# Reshaping a minibinder against YbeY

Our target is YbeY, an endoribonuclease from Blochmanniella pennsylvanica. The site spans helices bearing tyrosines and histidines, strands with several charged side chains, and a largely hydrophobic, proline-rich loop.

Here is the target: MTSNQVIIDLQLACKNLHGLPNRKMFQSWVSAIFSIYKKKIELTVRIVDIKEMHYLNWYYLKKDCPTNVLSFPFTPPLGMKSPLLGDVVLCRQIIEYESKEKNVPGRSHWAHMIIHGSLHLLGYNHIVDKEAILMQRVERNILQKCGYRTCCHVAHR

And here is our 65-residue starting binder: MRKERKLGELPSGKKRYPLENDDLYIEYIAKQINPKKVLISYYLKKKSGKEEFLFTYIQEIKVYQ

Computed backbone of the complex, before any changes:
Amino acid sequence: MTSNQVIIDLQLACKNLHGLPNRKMFQSWVSAIFSIYKKKIELTVRIVDIKEMHYLNWYYLKKDCPTNVLSFPFTPPLGMKSPLLGDVVLCRQIIEYESKEKNVPGRSHWAHMIIHGSLHLLGYNHIVDKEAILMQRVERNILQKCGYRTCCHVAHR
Amino acid sequence: MRKERKLGELPSGKKRYPLENDDLYIEYIAKQINPKKVLISYYLKKKSGKEEFLFTYIQEIKVYQ
Repeated sequence: MTSNQVIIDLQLACKNLHGLPNRKMFQSWVSAIFSIYKKKIELTVRIVDIKEMHYLNWYYLKKDCPTNVLSFPFTPPLGMKSPLLGDVVLCRQIIEYESKEKNVPGRSHWAHMIIHGSLHLLGYNHIVDKEAILMQRVERNILQKCGYRTCCHVAHR
Repeated sequence: MRKERKLGELPSGKKRYPLENDDLYIEYIAKQINPKKVLISYYLKKKSGKEEFLFTYIQEIKVYQ
């Protein structure tokens, strides 16, 4: 295997661009996923405002509200190989609001969101309890490799 | 350099796969039909511009929160 690579197509689609994480920060956070995924990683990261996220959540999932993260896995056409995992859409306002509500550093919450969204691109899910426990454990381990705390308990259930 | 890809659509576009014959290649075209489906169509093409449809199939769009 060759050296690990992370390629991020960063799309800044929000009105205010000041203070957002840059491409190198996203690359660094996603690189921690190499602990469980030993292939080149390519993904699109789109940062949006609440209005676009609301539209996407309604259009694709029929939910009449915005959310913090949406993940769109890419499935290569038949017979093709691609390092592209897919797209992760991040809602700036919701992520920043949650960081304040949880009293966590903004950068650690951004890292958590991109790792969560990226794990969905890799096939992890949290619909059933067994899958949710596994995904949370993997998320925690990857966040630790980024150098962030992992004492967050999102849900008791 | 890179054409803007609309988010929420699977990559719409085309890609070519050269065959051993330098004048022939396979090309697929992806078009999103609705929020849940992408139509994938494969063509055999000559560099001269002639083309032949091979087959098509539907691929599901997956979205997770």

Every structure and every effect on binding that we discuss is computed, not measured. Each mutant is made from the running best and compared with it.

## L to Y at position 7, P to L at position 35

We begin in the binder's loops. L7 rests against the target's R46, D87 and V89, and P35 against its Y59 and Y60. This mutant is predicted to bind far more weakly. It has no reliable placement, so we cannot tell which enlarged side chain is responsible. We keep the starting design.

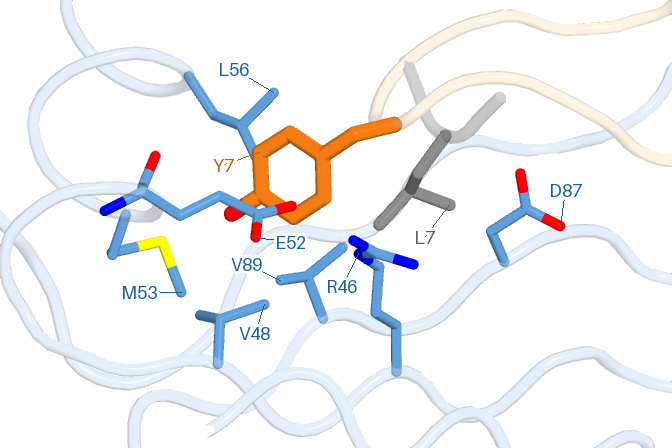
L to Y at position 7, overlaid on the earlier pose near target R46, D87 and V89, with the old side chain gray, the new orange and target residues blue. Here and below, any dashes link polar atoms that lie close in one sampled model; the discussion ignores those that don't recur across predictions.

## Q to E at position 59

Q59, on the binder's fourth strand, touches target T75 and hydrogen-bonds to its backbone. With glutamate there, the mutant underperforms in silico and is dropped. Its position on the target is uncertain; perhaps the new charge lacks compensation in these surroundings.

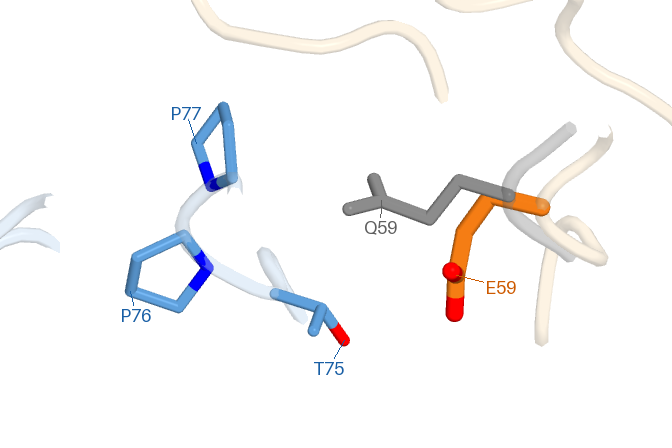
Q to E at position 59, beside target T75, P76 and P77.

## A to R at position 30

The binder's A30, on the second strand, makes no lasting target contact. The arginine mutant is predicted to bind more tightly and becomes the running best. R30 forms a salt bridge with target D87, a likely source of the gain. The whole binder also shifts: its R5 gives up D87, its L7 meets target Y55, and its P11 backbone hydrogen-bonds to target Q11.

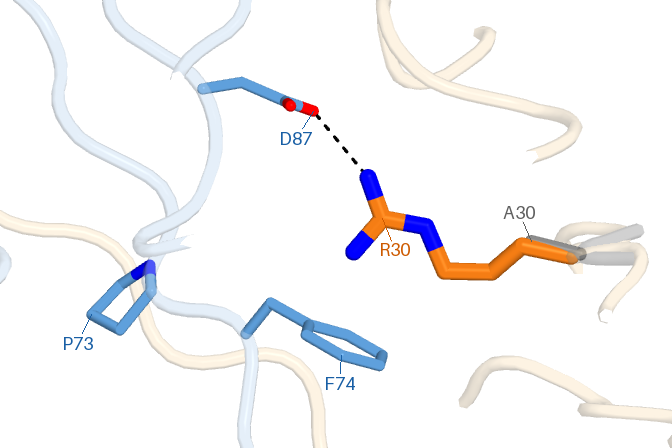
A to R at position 30, with the old binder overlaid on the new pose, near target P73, F74 and D87.

## Y to M at position 28, Q to E at position 59

On the binder's strands, Y28 now lies against target F74, while Q59 still holds target T75. Together these replacements outperform the running best in silico, and we carry both forward. M28 stays on F74; E59 keeps the T75 contacts and reaches F74 too. Flexible methionine may help, or binder R30 may now offset the glutamate's charge, but we cannot apportion the credit.

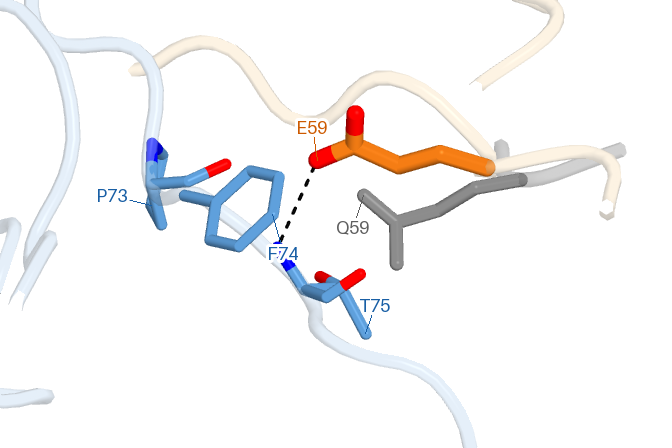
Q to E at position 59, beside target P73, F74 and T75.

## G to S at position 8

G8, in a binder loop, hydrogen-bonds through its backbone to target Y60. With serine, the binder is predicted to bind more weakly, so glycine stays. Notice that S8 keeps that bond and adds packing against target Y55 and Y59. These contacts don't explain the loss.

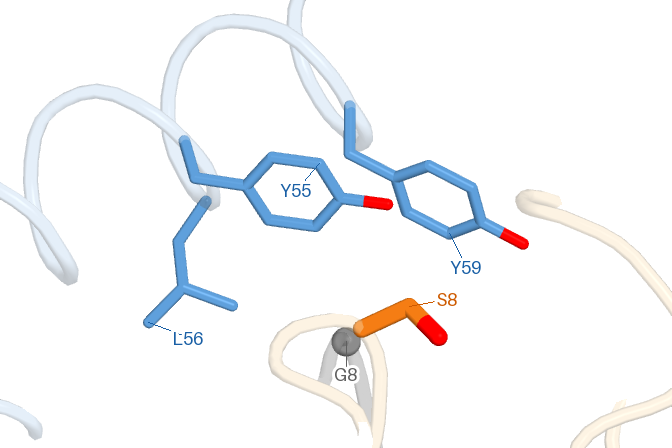
G to S at position 8, near target Y55, L56 and Y59.

## I to V at position 40

I40, on the binder's third strand, only grazes target F74. Shortened to valine, it gives a mutant that outperforms in silico, our new running best. V40 has no persistent target contact, so the benefit may lie in the binder's own packing.

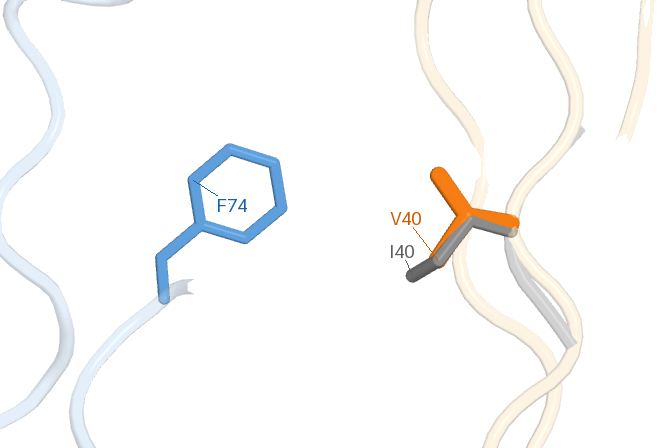
I to V at position 40, near target F74.

## L to P at position 10, Q to N at position 65

The binder's loop residue L10 sits against target Y60 and F72. Its terminal Q65 touches target L61 and hydrogen-bonds to K63, T67 and, through its backbone, three target histidines. This pair underperforms badly in silico and is discarded. No dependable pose emerges. Proline could distort the loop, or the shorter asparagine could miss its partners.

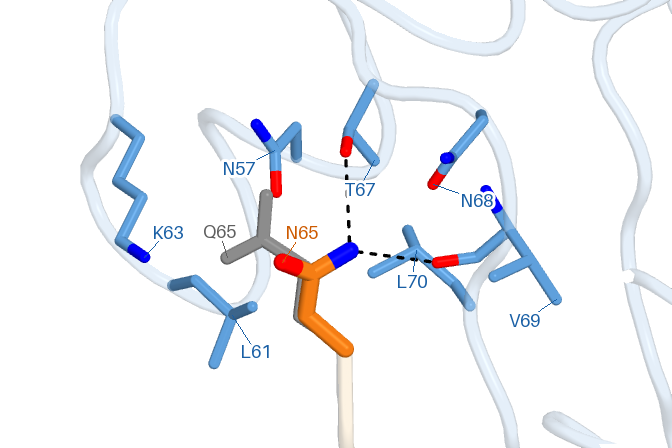
Q to N at position 65, among target N57, L61, K63 and T67.

## R to K at position 2, L to P at position 10

Binder R2, in the opening loop, has no regular target partner, whereas L10 has Y60 and F72. The mutant is predicted to bind much more weakly, and we leave it. P10 merely brushes target Y60, and nearby binder residues lose their bonds to target E52, Y60 and Q11. That suggests proline disturbs the surrounding loop.

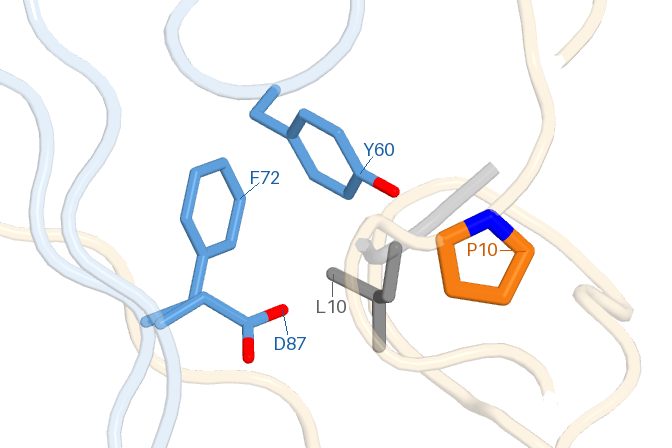
L to P at position 10, near target Y60, F72 and D87.

## L to I at position 7, P to S at position 35

In the binder's loops, L7 now leans on target Y55, and P35 on target Y59. In silico, this mutant underperforms by a wide margin, so neither replacement stays. It cannot be placed with confidence. Isoleucine's branching near the backbone, or the loss of proline's rigidity, might unsettle a loop.

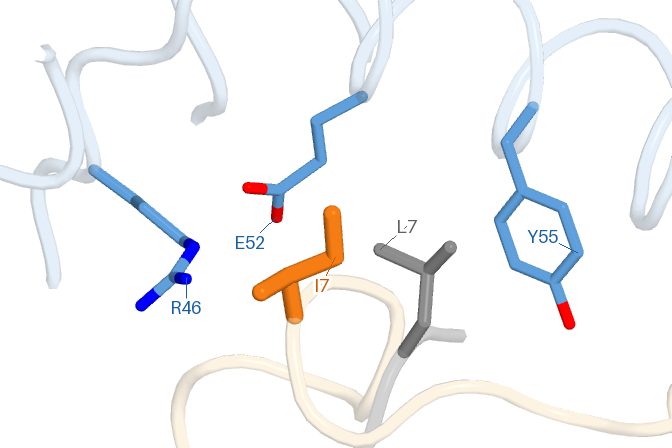
L to I at position 7, near target R46, E52 and Y55.

## L to Y at position 7, G to F at position 8

Now two aromatic rings enter the binder loop where L7 touches target Y55 and G8 bonds to target Y60. Predicted binding is about the same, and the running best stands. Neither ring finds a stable target contact, and binder R5 loses its salt bridge to target E52. Why those losses cost so little is unclear.

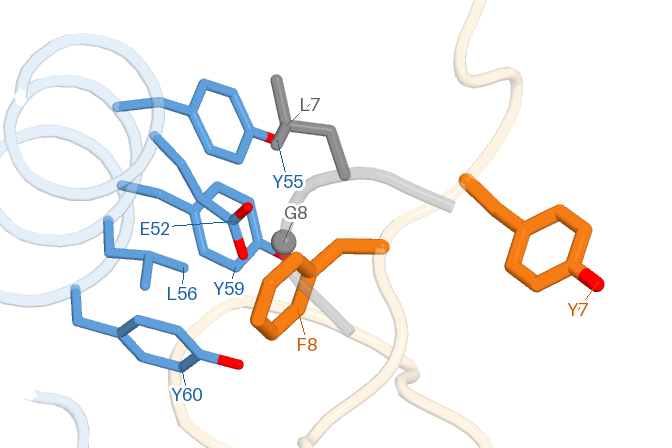
L to Y at position 7 and G to F at position 8, near target E52, Y55, Y59 and Y60.

## L to P at position 10

Here proline alone replaces the binder leucine that meets target Y60 and F72. The mutant is predicted to bind far more weakly, and we keep leucine. No trustworthy pose appears, but this replacement suffices for a large loss. Proline probably both removes hydrophobic reach and constrains the backbone.

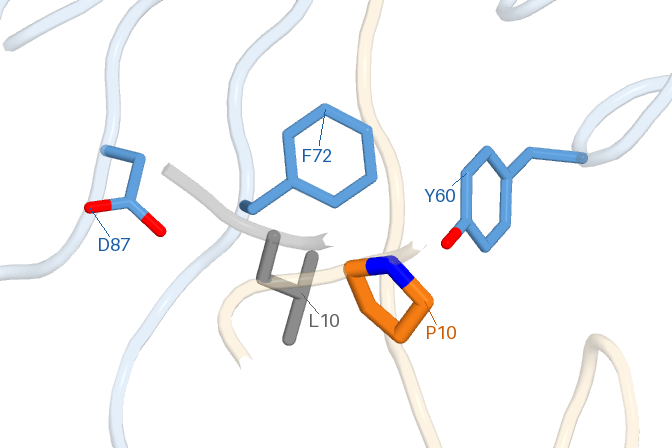
L to P at position 10, beside target Y60, F72 and D87.

## K to N at position 15, V to Y at position 63

K15, on the binder's first strand, forms salt bridges with target D9 and E42 and hydrogen-bonds to T44. In the binder's tail, V63 nestles among target Y60, L61 and F72. The mutant underperforms heavily in silico and is set aside. Lacking a credible pose, we can only suspect the lost charge, the crowding from tyrosine, or both.

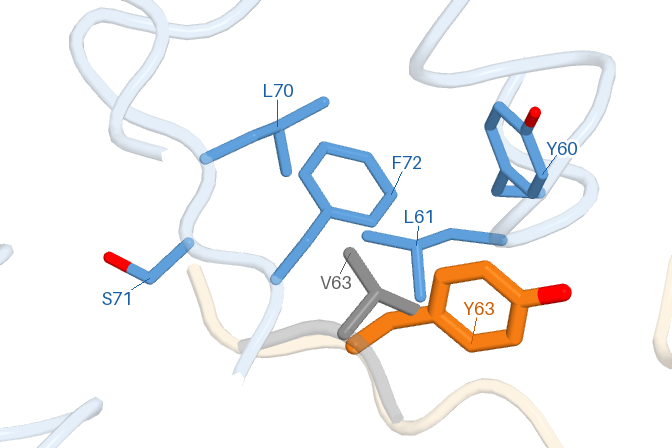
V to Y at position 63, among target Y60, L61 and F72.

## R to K at position 2, Q to N at position 32

Binder R2 has no steady hold on the target; Q32, on the second strand, hydrogen-bonds to target Y60. This mutant is predicted to bind more tightly and takes over as the running best. N32 keeps the bond with a shorter amide, and K2 remains unengaged. The contacts explain neither the gain nor which replacement supplies it.

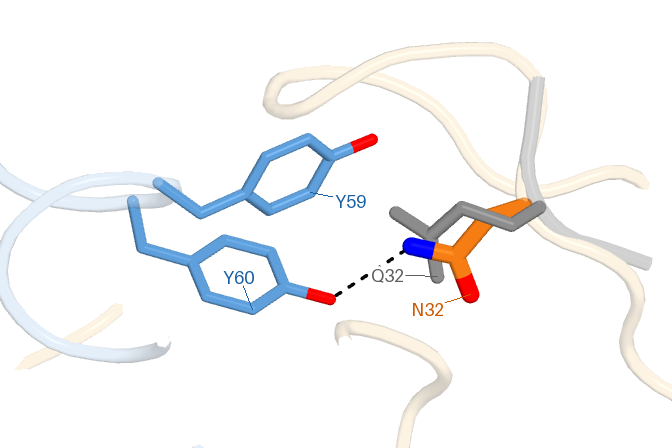
Q to N at position 32, near target Y59 and Y60.

## K to L at position 2, P to V at position 35

Binder K2 lacks a target partner, and P35 rests on target Y59. The prediction hardly moves, so we adopt neither replacement. V35 touches target Y59 and Y60 and makes a backbone hydrogen bond to Y59, while binder L10 loses Y60. Those changes may cancel.

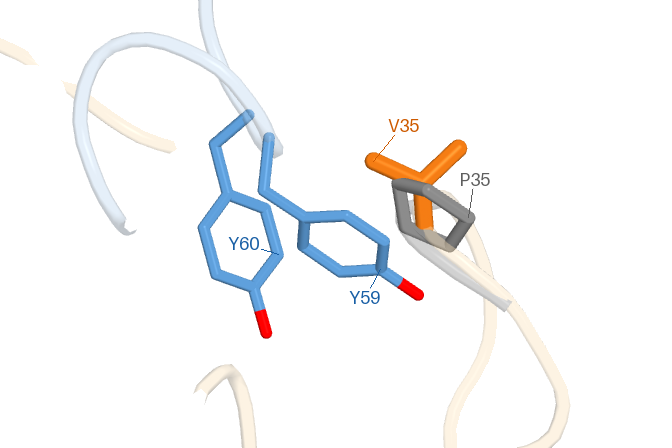
P to V at position 35, beside target Y59 and Y60.

## E to W at position 9, V to W at position 63

The binder's loop residue E9 just skims target Y60, while V63 meets target Y60, L61 and F72. With two tryptophans, the mutant is predicted to bind much more weakly, and we drop it. W9 still only skims Y60, W63 loses it, and binder L7 leaves target E52 and Y55. Excess bulk at 63 would also fit the tyrosine result, though neither replacement was tested alone.

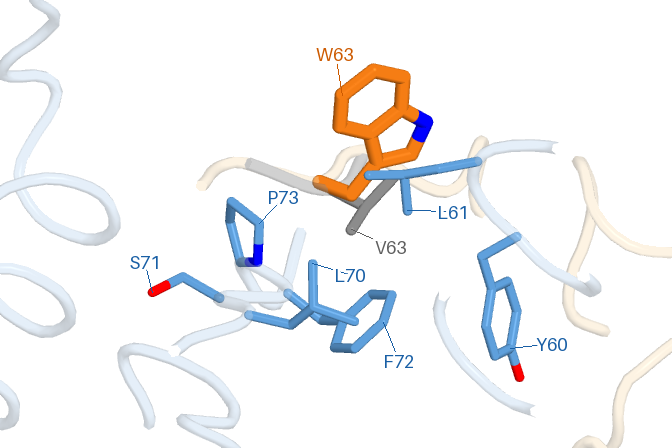
V to W at position 63, among target Y60, L61, F72 and P73.

## K to E at position 6, P to S at position 35

In the binder's loops, K6 has no consistent target contact, and P35 lies on target Y59. This mutant performs about equally in silico and is not retained. S35 gains the same contacts that valine did. Serine's apparent tolerance here casts suspicion on isoleucine at position 7 in the earlier pair, although the backgrounds differ.

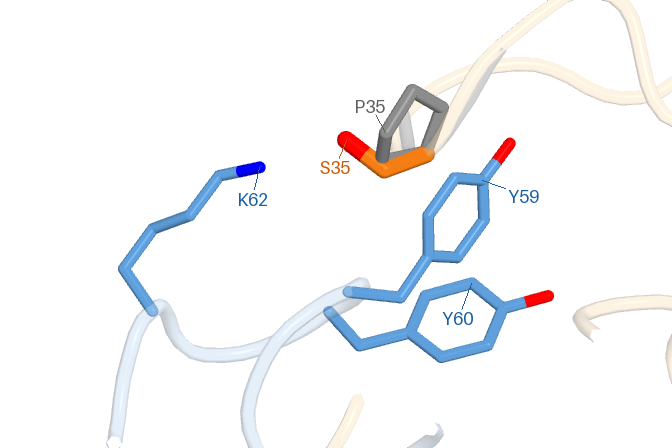
P to S at position 35, near target Y59, Y60 and K62.

## K to R at position 3

K3, in the binder's opening loop, makes no sustained target contact. Arginine leaves predicted binding essentially unchanged, so lysine stays. R3 finds no partner either, and keeping the same charge off the interface probably changes little.

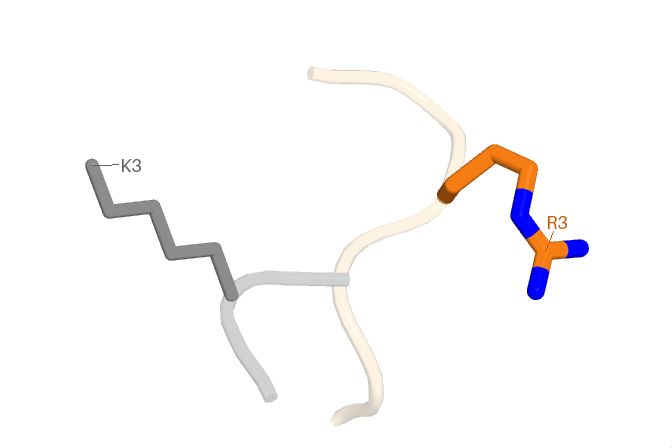
K to R at position 3, with the old binder overlaid on the new pose and no target residue close enough to draw.

## What the predictions favor

Our overall best carries K2, M28, R30, N32, V40 and E59, and is predicted to bind far more tightly than the start.

Here is its sequence: MKKERKLGELPSGKKRYPLENDDLYIEMIRKNINPKKVLVSYYLKKKSGKEEFLFTYIEEIKVYQ

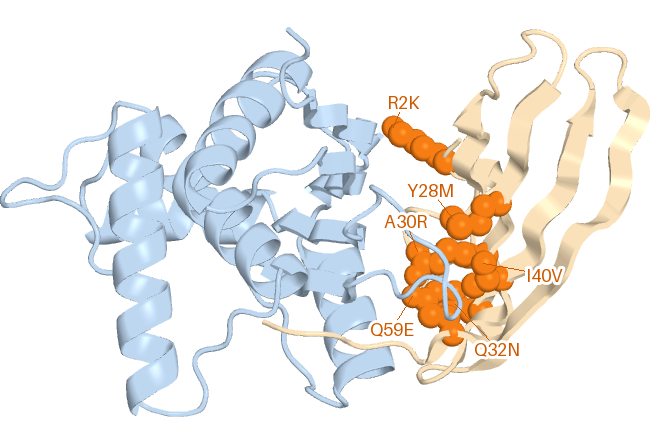
The final complex, with the target pale blue, the binder pale orange and side chains that differ from the start as orange spheres.

So what does YbeY want? The predictions favor positive charges facing its acidic strands: binder R30 at target D87 and, less directly tested, binder K15 at target D9 and E42. They favor moderately sized aliphatic side chains, binder L10 and V63, against target Y60 and F72, with an amide at binder position 32 hydrogen-bonding to Y60.

In the favored design, binder M28 and E59 cover target F74, though the glutamate underperformed before M28 and R30 were present. The binder's tail adds backbone hydrogen bonds, from Y64 to target S71 and from Q65 to target H116, H120 and H126.

Binder positions 2, 3 and 6 appear forgiving, as does 35 in some combinations. The predictions argue against proline at 10 and serine at 8 and, on paired evidence only, against large aromatics at 63 and isoleucine at 7.